# Minibinder design against 1-acyl-sn-glycerol-3-phosphate acyltransferase

The target was 1-acyl-sn-glycerol-3-phosphate acyltransferase from Bdellovibrionota.

Target sequence: MMRSICTFLFKASGWTFKSDLPKDLRSFIFLGAPHTSNHDFVPAMAVATLMNRNTRFIIKDDWVKFPMSLIMKPAGAIGLDRKKLAEAGHASNTDVMAQLFKDYKELVLMIAPEGTRKATDAWKTGFYYIAQKAKVPIVLGYADFPKKIAGTGPVIYPTDFEKDMKQIMDFYRNITGKVPANFKLDSRYQ

Starting binder sequence: MTKTEKDIKVDEFQDRLMKGFTKSMKKLHKEAKKNGVPEEEFLKKAKKAAIGFLLLLLYIIVKNP

Structure prediction before any mutation:
């Protein structure tokens, strides 16, 4: 229901879904940037639906807790309790997220690498190590608000962290989010 | 106020609405338990309230393009 509502709003608002993703690629990290506004929710949910894969996403805020969990978990939200995991001596969040790829036959895990909707020049790079550990590629997802285009970009097969991060930054350099001032490329890898 | 500043204010407003909604629903849950309302009955109504709240947030997005 929520995915259908967001897909309807996406199309009705004049957005276009673009994807050249190979049909047999069905397990990957789906990197979502720019993430600059609550307006990102509509195109993000539409892309997750239109890709026609088992797409799940990790969020740590009120969206995965009561009462919103009642609609967000059916939509694909997965909640992680970082504090509980650390207290119990479990593996890092990266290890837990990589294990999800063994728990599902096919899994697309959608991650926002910025860690916040505010501008930061130091991205969270856990998505890269999750991809390496799970032995899945990274697909660059995007939503370009002025162009009203959202979908999938390049597929990155992790080999060289610094080279791959530079390729990722090059892709996002010309994509504009809803609140451009809240988005910044990682200065370490440009 | 620039467009970017307006979008930030909309996001902050929605975040405040979410915190308020969450707090209110937690209070109603405690009261429902105190009054012996079956958990399944309460959660059914809570899901409808969450859908209504999501529609409000989406409406705010539509009205602030």
């Amino acid at each position: 229901m929520m995915r259908s509502i967001c897909t309807f709003l996406f199309k009705a608002s004049g957005w276009t879904f673009k994807s050249d993703l190979p049909k047999d690629l069905r397990s990957f990290i789906f990197l979502g940037a720019p993430h600059t506004s609550n307006h990102d929710f509509v195109p993000a949910m539409a892309v997750a639906t239109l890709m026609n894969r088992n797409t799940r996403f990790i969020i740590k805020d009120d969206w995965v807790k009561f009462p919103m969990s009642l609609i967000m978990k059916p939509a694909g939200a997965i909640g992680l309790d970082r504090k509980k995991l650390a207290e119990a001596g479990h593996a890092s969040n990266t290890d837990v997220m990589a294990q999800l790829f063994k728990d599902y036959k096919e899994l697309v895990l959608m991650i926002a690498p910025e860690g916040t909707r505010k501008a930061t020049d130091a991205w969270k790079t856990g998505f890269y190590y999750i991809a390496q550990k799970a032995k899945v590629p990274i697909v660059l997802g995007y939503a370009d608000f002025p162009k009203k285009i959202a979908g999938t970009g390049p597929v990155i097969y992790p080999t060289d962290f610094e080279k791959d991060m530079k390729q990722i930054m090059d892709f996002y350099r010309n994509i504009t989010g809803k609140v451009p001032a809240n988005f910044k490329l990682d200065s370490r890898y440009q | 106020m620039t467009k970017t500043e307006k979008d930030i204010k909309v996001d902050e407003f929605q975040d405040r609405l979410m915190k308020g909604f969450t707090k209110s629903m937690k209070k109603l849950h405690k009261e429902a338990k105190k009054n012996g309302v079956p958990e399944e009955e309460f959660l059914k109504k809570a899901k409808k309230a969450a859908i209504g709240f999501l529609l409000l947030l989406l409406y705010i997005i539509v009205k602030n393009p």

All structures, and all gains, losses and ties in binding, were computed rather than measured.

Trial 1. With Asp15→Asn in the binder's first helix, predicted binding stayed about level, and the starting design remained the baseline. Aspartate had formed a hydrogen bond to target Asn38 and a salt bridge to target Arg117. The similarly sized but uncharged asparagine kept only the hydrogen bond, suggesting that the salt bridge contributed little.

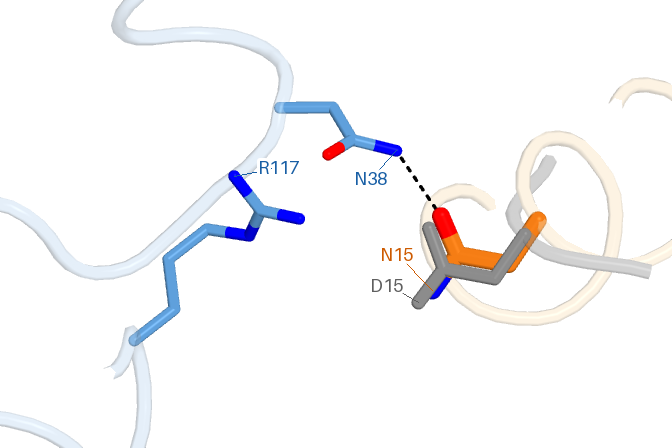
Asp15→Asn beside Asn38 and Arg117, with the old side chain in gray, the new one in orange and target residues in blue. Dashes in these pictures mark polar contacts in a single prediction; some don't hold up in repeat predictions, and the text doesn't count them.

Trial 2. Once Met25→Val and Leu43→Tyr were made, the binder was predicted to grip more loosely than the baseline. Val25 still touched target Phe66 and Pro67, and Tyr43 in the second helix met Phe66, which leucine had only grazed. However, binder Phe42 and Ala46 both lost Phe66. Either mutation could have disturbed the packing around that ring.

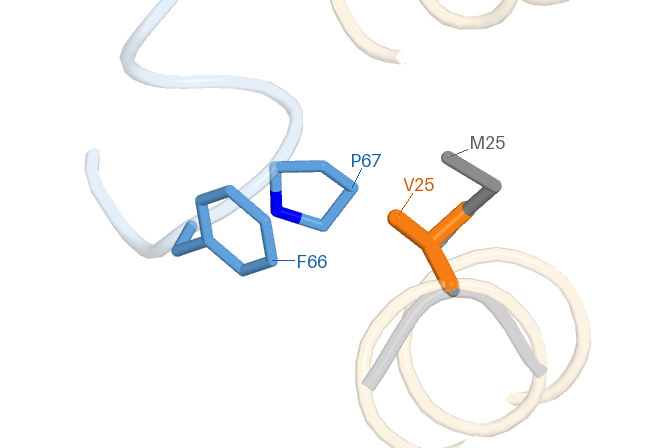
Met25→Val with target Phe66 and Pro67.

Trial 3. Following Gln14→His and Met25→Val, predicted binding was reduced. In the first helix, histidine lost glutamine's hydrogen bond to target Asn38, and binder Asp7 lost its salt bridge to target Lys178. Valine again retained its predecessor's partners. Its presence in two weaker designs hinted that it was too small for the site, although it was never tested alone.

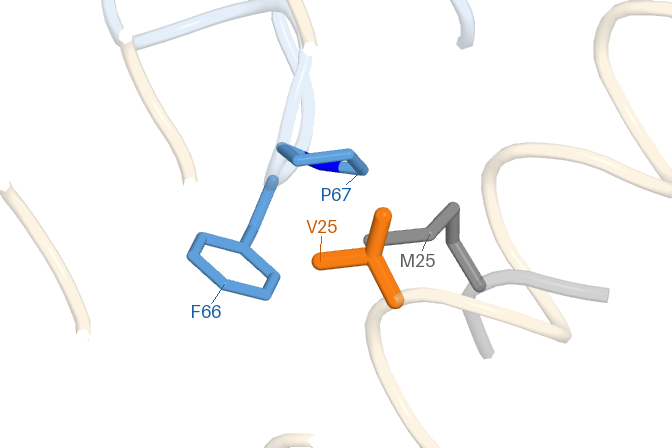
Met25→Val against target Phe66 and Pro67.

Trial 4. The consequence of Phe21→Ile was a predicted loss of affinity. From the first helix, phenylalanine had covered target Pro67 and Met68, whereas isoleucine reached only Pro67. Binder Ala50 picked up both residues, but binder Thr22 and His29 lost their contacts with this patch. A broad ring probably covered the nonpolar surface better than a short, branched chain.

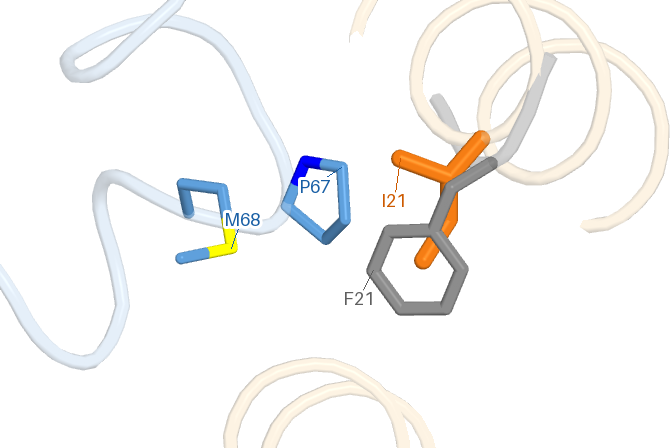
Phe21→Ile near target Pro67 and Met68.

Trial 5. With Ala50→Leu and Ile61→Gln in the second helix, computed binding went down. Leu50 added target Met68 to alanine's contact with target Ile71, and Gln61 stayed against target His39. Meanwhile, binder Phe21 lost Met68 and binder Leu57 lost target Trp63. Leucine may have crowded its neighbors, or the polar glutamine may have suited its site poorly.

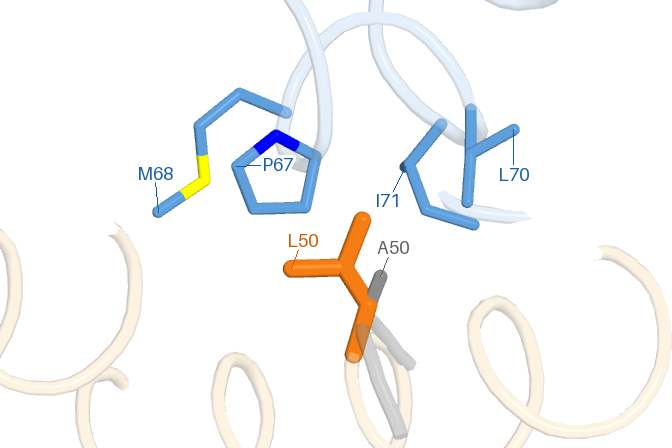
Ala50→Leu among target Pro67, Met68, Leu70 and Ile71.

Trial 6. After Phe21→Trp and Ile61→His, the modelled grip was looser than the baseline's. Both new side chains gained contacts: tryptophan extended to target Ile71, while histidine touched target Asn38 and hydrogen-bonded to target His39. Yet binder Met18 and Phe53 both lost target Met68. The larger ring may have displaced useful packing, though its effect could not be separated from the histidine's.

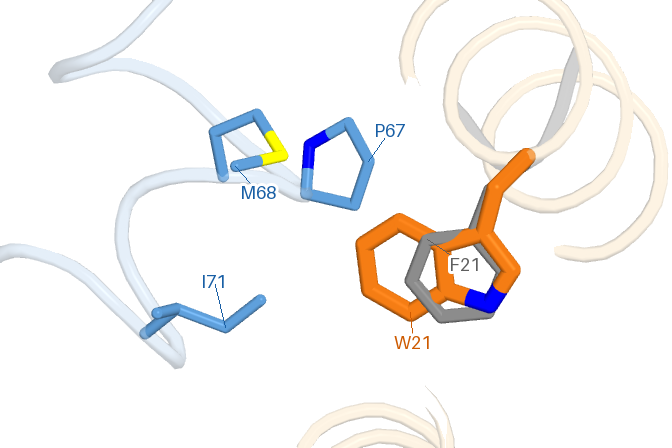
Phe21→Trp with target Pro67, Met68 and Ile71.

Trial 7. Following His29→Arg and Leu57→Met, predicted binding was enhanced, and this design became the baseline. The partners were unchanged: target Phe66 for position 29 in the first helix, and target Trp63 for position 57 in the second. Binder Leu43 and Leu54 gained packing against target Leu70 and Phe41, respectively. Arginine and methionine both pair well with aromatic rings, so either might have improved the fit.

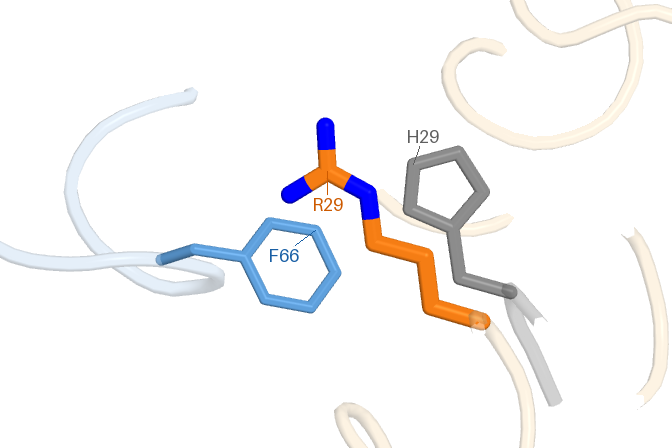
His29→Arg beside target Phe66.

Trial 8. Gln14→His and Arg29→Glu brought a large predicted loss of binding. This time histidine kept the hydrogen bond to target Asn38, and glutamate still touched target Phe66, but binder Asp7 lost its salt bridge to target Lys178. An electron-rich ring face generally favors a positive neighbor over a negative one, which may have counted against glutamate. However, His14 had also appeared in a weaker design in trial 3.

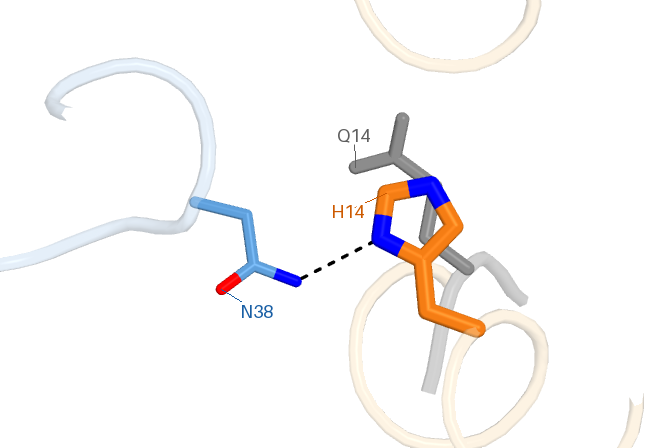
Gln14→His next to target Asn38.

Trial 9. With Val10→Phe and Ile51→Gln, predicted binding fell sharply. Val10 in the first helix had only brushed target His39, and phenylalanine found no stable partner. Gln51 in the second helix kept target Met1 and added target Ile71, placing a polar group among nonpolar ones. Binder Met57 lost target Trp63, and binder Pro65 lost its backbone hydrogen bond to target Lys178. These scattered changes did not show which mutation was responsible.

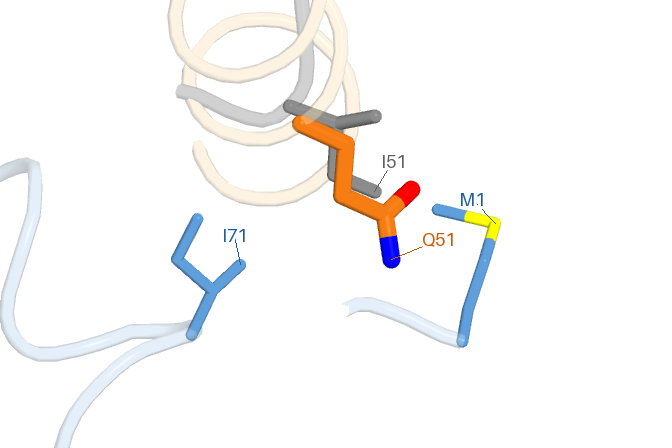
Ile51→Gln with target Met1 and Ile71.

Trial 10. Once Asp11→Glu was made in the first helix, the binder was expected to hold the target less tightly. Aspartate had hydrogen-bonded to target Ser37 and the backbone of target Asn38. Glutamate gave up both bonds while gaining a salt bridge to target Arg117, and the bridge from binder Asp7 to target Lys178 also disappeared. With the charge unchanged, the extra methylene probably carried the carboxylate past its partners.

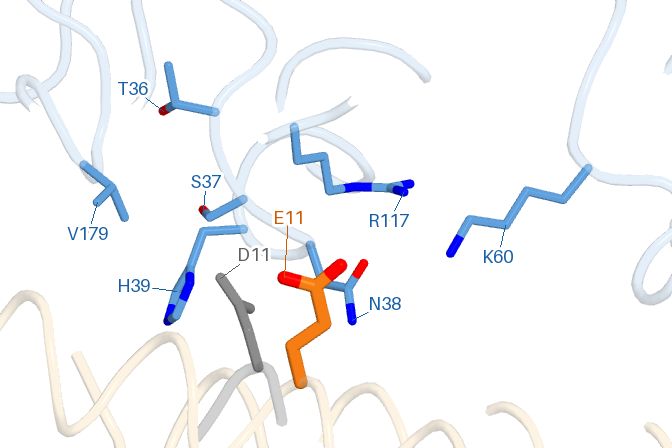
Asp11→Glu amid target residues including Ser37, Asn38 and Arg117.

Trial 11. Following Thr4→Glu and Gly20→Ser in the first helix, predicted binding was stronger, and both were carried into the baseline. Threonine had scarcely reached target Val179, whereas glutamate rested against Val179 and target Ala181 and hydrogen-bonded to the latter's backbone. Position 20 had no lasting target contact in either form. The new bond was a plausible cause, but replacing flexible glycine could also have steadied the helix.

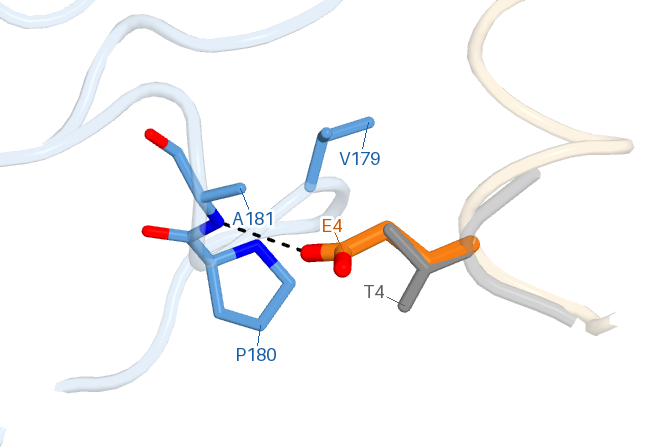
Thr4→Glu alongside target Val179, Pro180 and Ala181.

Trial 12. The result of Asp15→Glu and Leu43→Lys was a predicted drop in affinity. Glu15 lost the links to target Asn38 and Arg117. Leu43 had by then been lying against target Phe66 and Leu70, but lysine only skimmed Leu70. Since losing the salt bridge had been tolerated in trial 1, the missing hydrogen bond or nonpolar packing seemed likelier explanations.

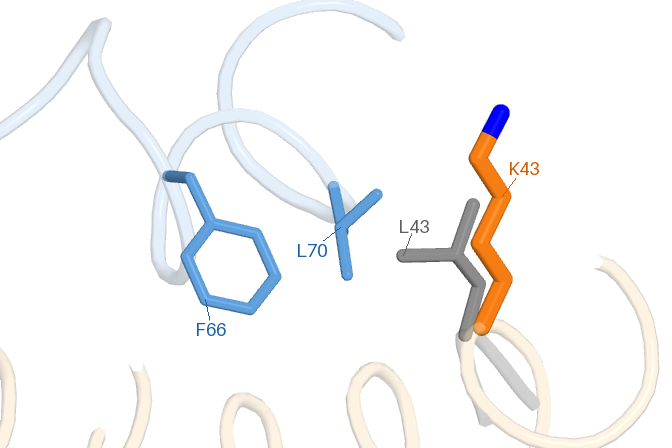
Leu43→Lys near target Phe66 and Leu70.

Trial 13. With Gln14→Asn and Met18→Ile in the first helix, computed binding declined. Asparagine, one methylene shorter, lost the hydrogen bond to target Asn38 and hardly touched it. Isoleucine retained methionine's contacts with target Asp62, Trp63 and Met68. The shortened reach at position 14 was the more visible defect, although the stiffer isoleucine might also have fitted less well.

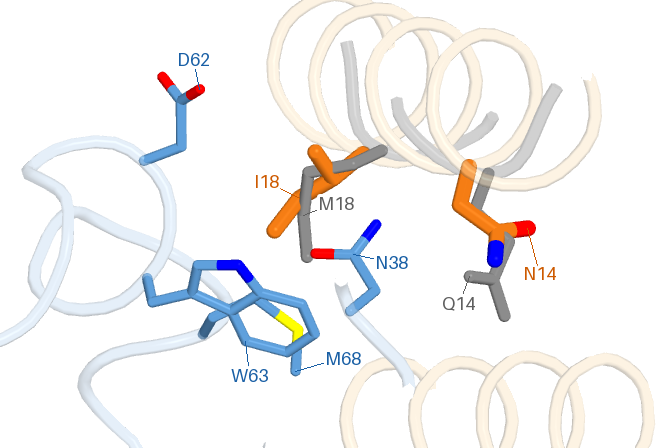
Met18→Ile and Gln14→Asn with target Asn38, Asp62, Trp63 and Met68.

Trial 14. Once Asp7→Arg and Leu55→Asp were made, the predicted grip was looser than the baseline's. Reversing the charge at position 7 in the first helix removed the salt bridge to target Lys178, leaving only glancing contacts with target Ser37 and Asn182. In the second helix, Asp55 lost leucine's faint contact with target Ile5. Arginine was probably a poor neighbor for the lysine, but the aspartate could have contributed too.

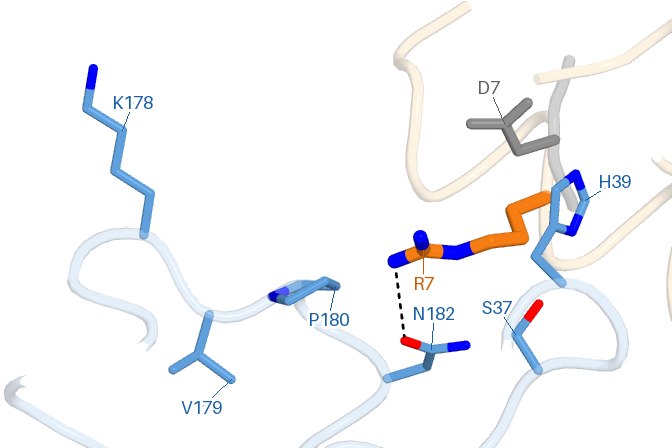
Asp7→Arg near target residues including Ser37, Lys178 and Asn182.

Trial 15. Following Met25→Trp in the first helix, predicted binding improved, and tryptophan joined the baseline. Like methionine, it lay against target Phe66 and Pro67. Binder Thr22 shifted from Pro67 to target Lys65, binder Ala50 gained target Met68, and binder Leu43 and Lys47 lost target Leu70. The broad indole probably covered the two rings more fully, consistent with the weaker designs that had carried valine here.

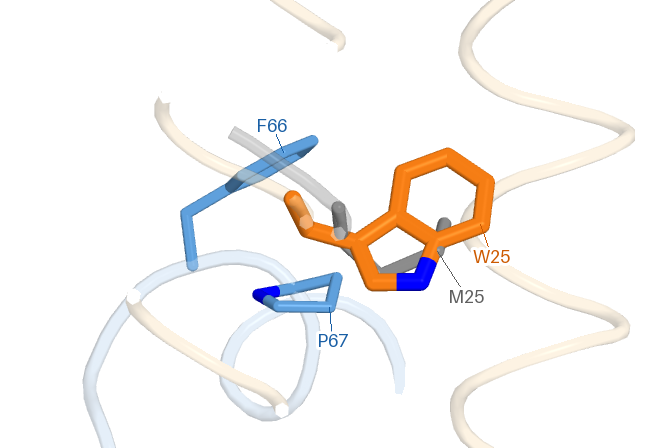
Met25→Trp against target Phe66 and Pro67.

Trial 16. Lys19→Asp and Leu54→Pro led to a large predicted loss, and the complex could not be modelled reliably. Lys19 in the first helix had been marginally in contact with target Asp62, while Leu54 had nestled against target Met2, Phe41 and Ile71. Proline may have disrupted the second helix and removed that packing, and aspartate may have repelled Asp62, but no dependable contacts were available to check either idea.

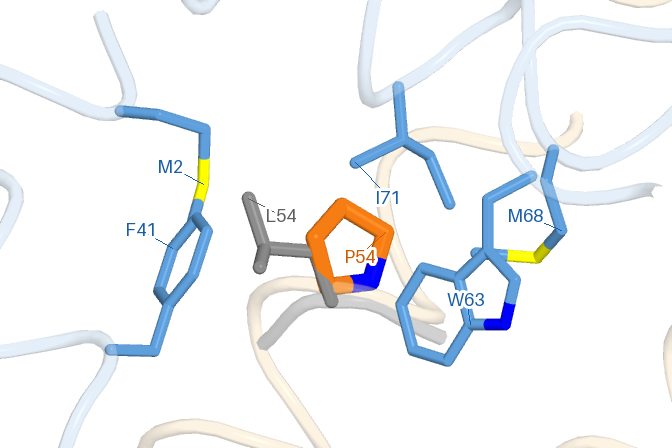
Leu54→Pro with target Met2, Phe41, Trp63, Met68 and Ile71.

The best design was that of trial 15, carrying Thr4→Glu, Gly20→Ser, Met25→Trp, His29→Arg and Leu57→Met. It was predicted to bind far better than the starting design, and its interface was modelled with confidence.

Final binder sequence: MTKEEKDIKVDEFQDRLMKSFTKSWKKLRKEAKKNGVPEEEFLKKAKKAAIGFLLLMLYIIVKNP

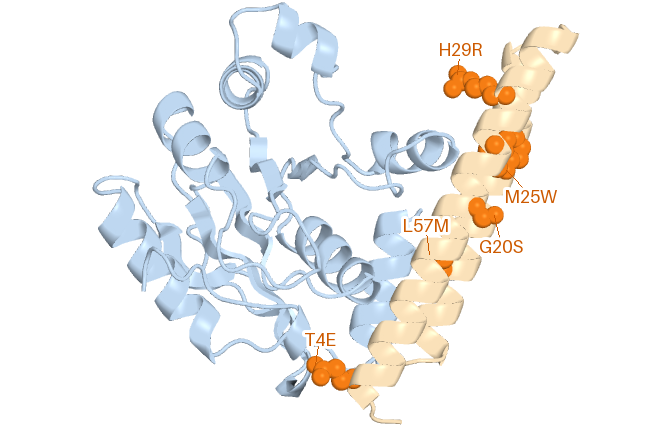
The whole final complex, with the target in pale blue, the binder in pale orange and side chains that differ from the start as orange spheres.

Against this target, the predictions favored broad coverage of the nonpolar patch formed by Phe66, Pro67, Met68 and Ile71. Single mutations supported aromatic rings at binder positions 21 and 25. The best design also had arginine at 29 and methionine at 57, introduced together and each facing a target aromatic ring. It retained the small Ala50 and the nonpolar Met18, Leu43, Leu54 and Ile61, though none of these was tested alone.

At the polar end, the predictions favored side chains of the right reach, most clearly binder Asp11 at target Ser37 and Asn38. The preferred set also included binder Glu4 at the backbone of target Ala181, binder Asp7 opposite target Lys178, and binder Gln14 with either Asp15 or Asn15 bonding to target Asn38. They disfavored lengthening binder Asp11 or shrinking Phe21 and, on the less direct evidence of paired mutations, reversing the charge at 7 or 29, putting polar groups on the nonpolar face, or placing proline in the second helix.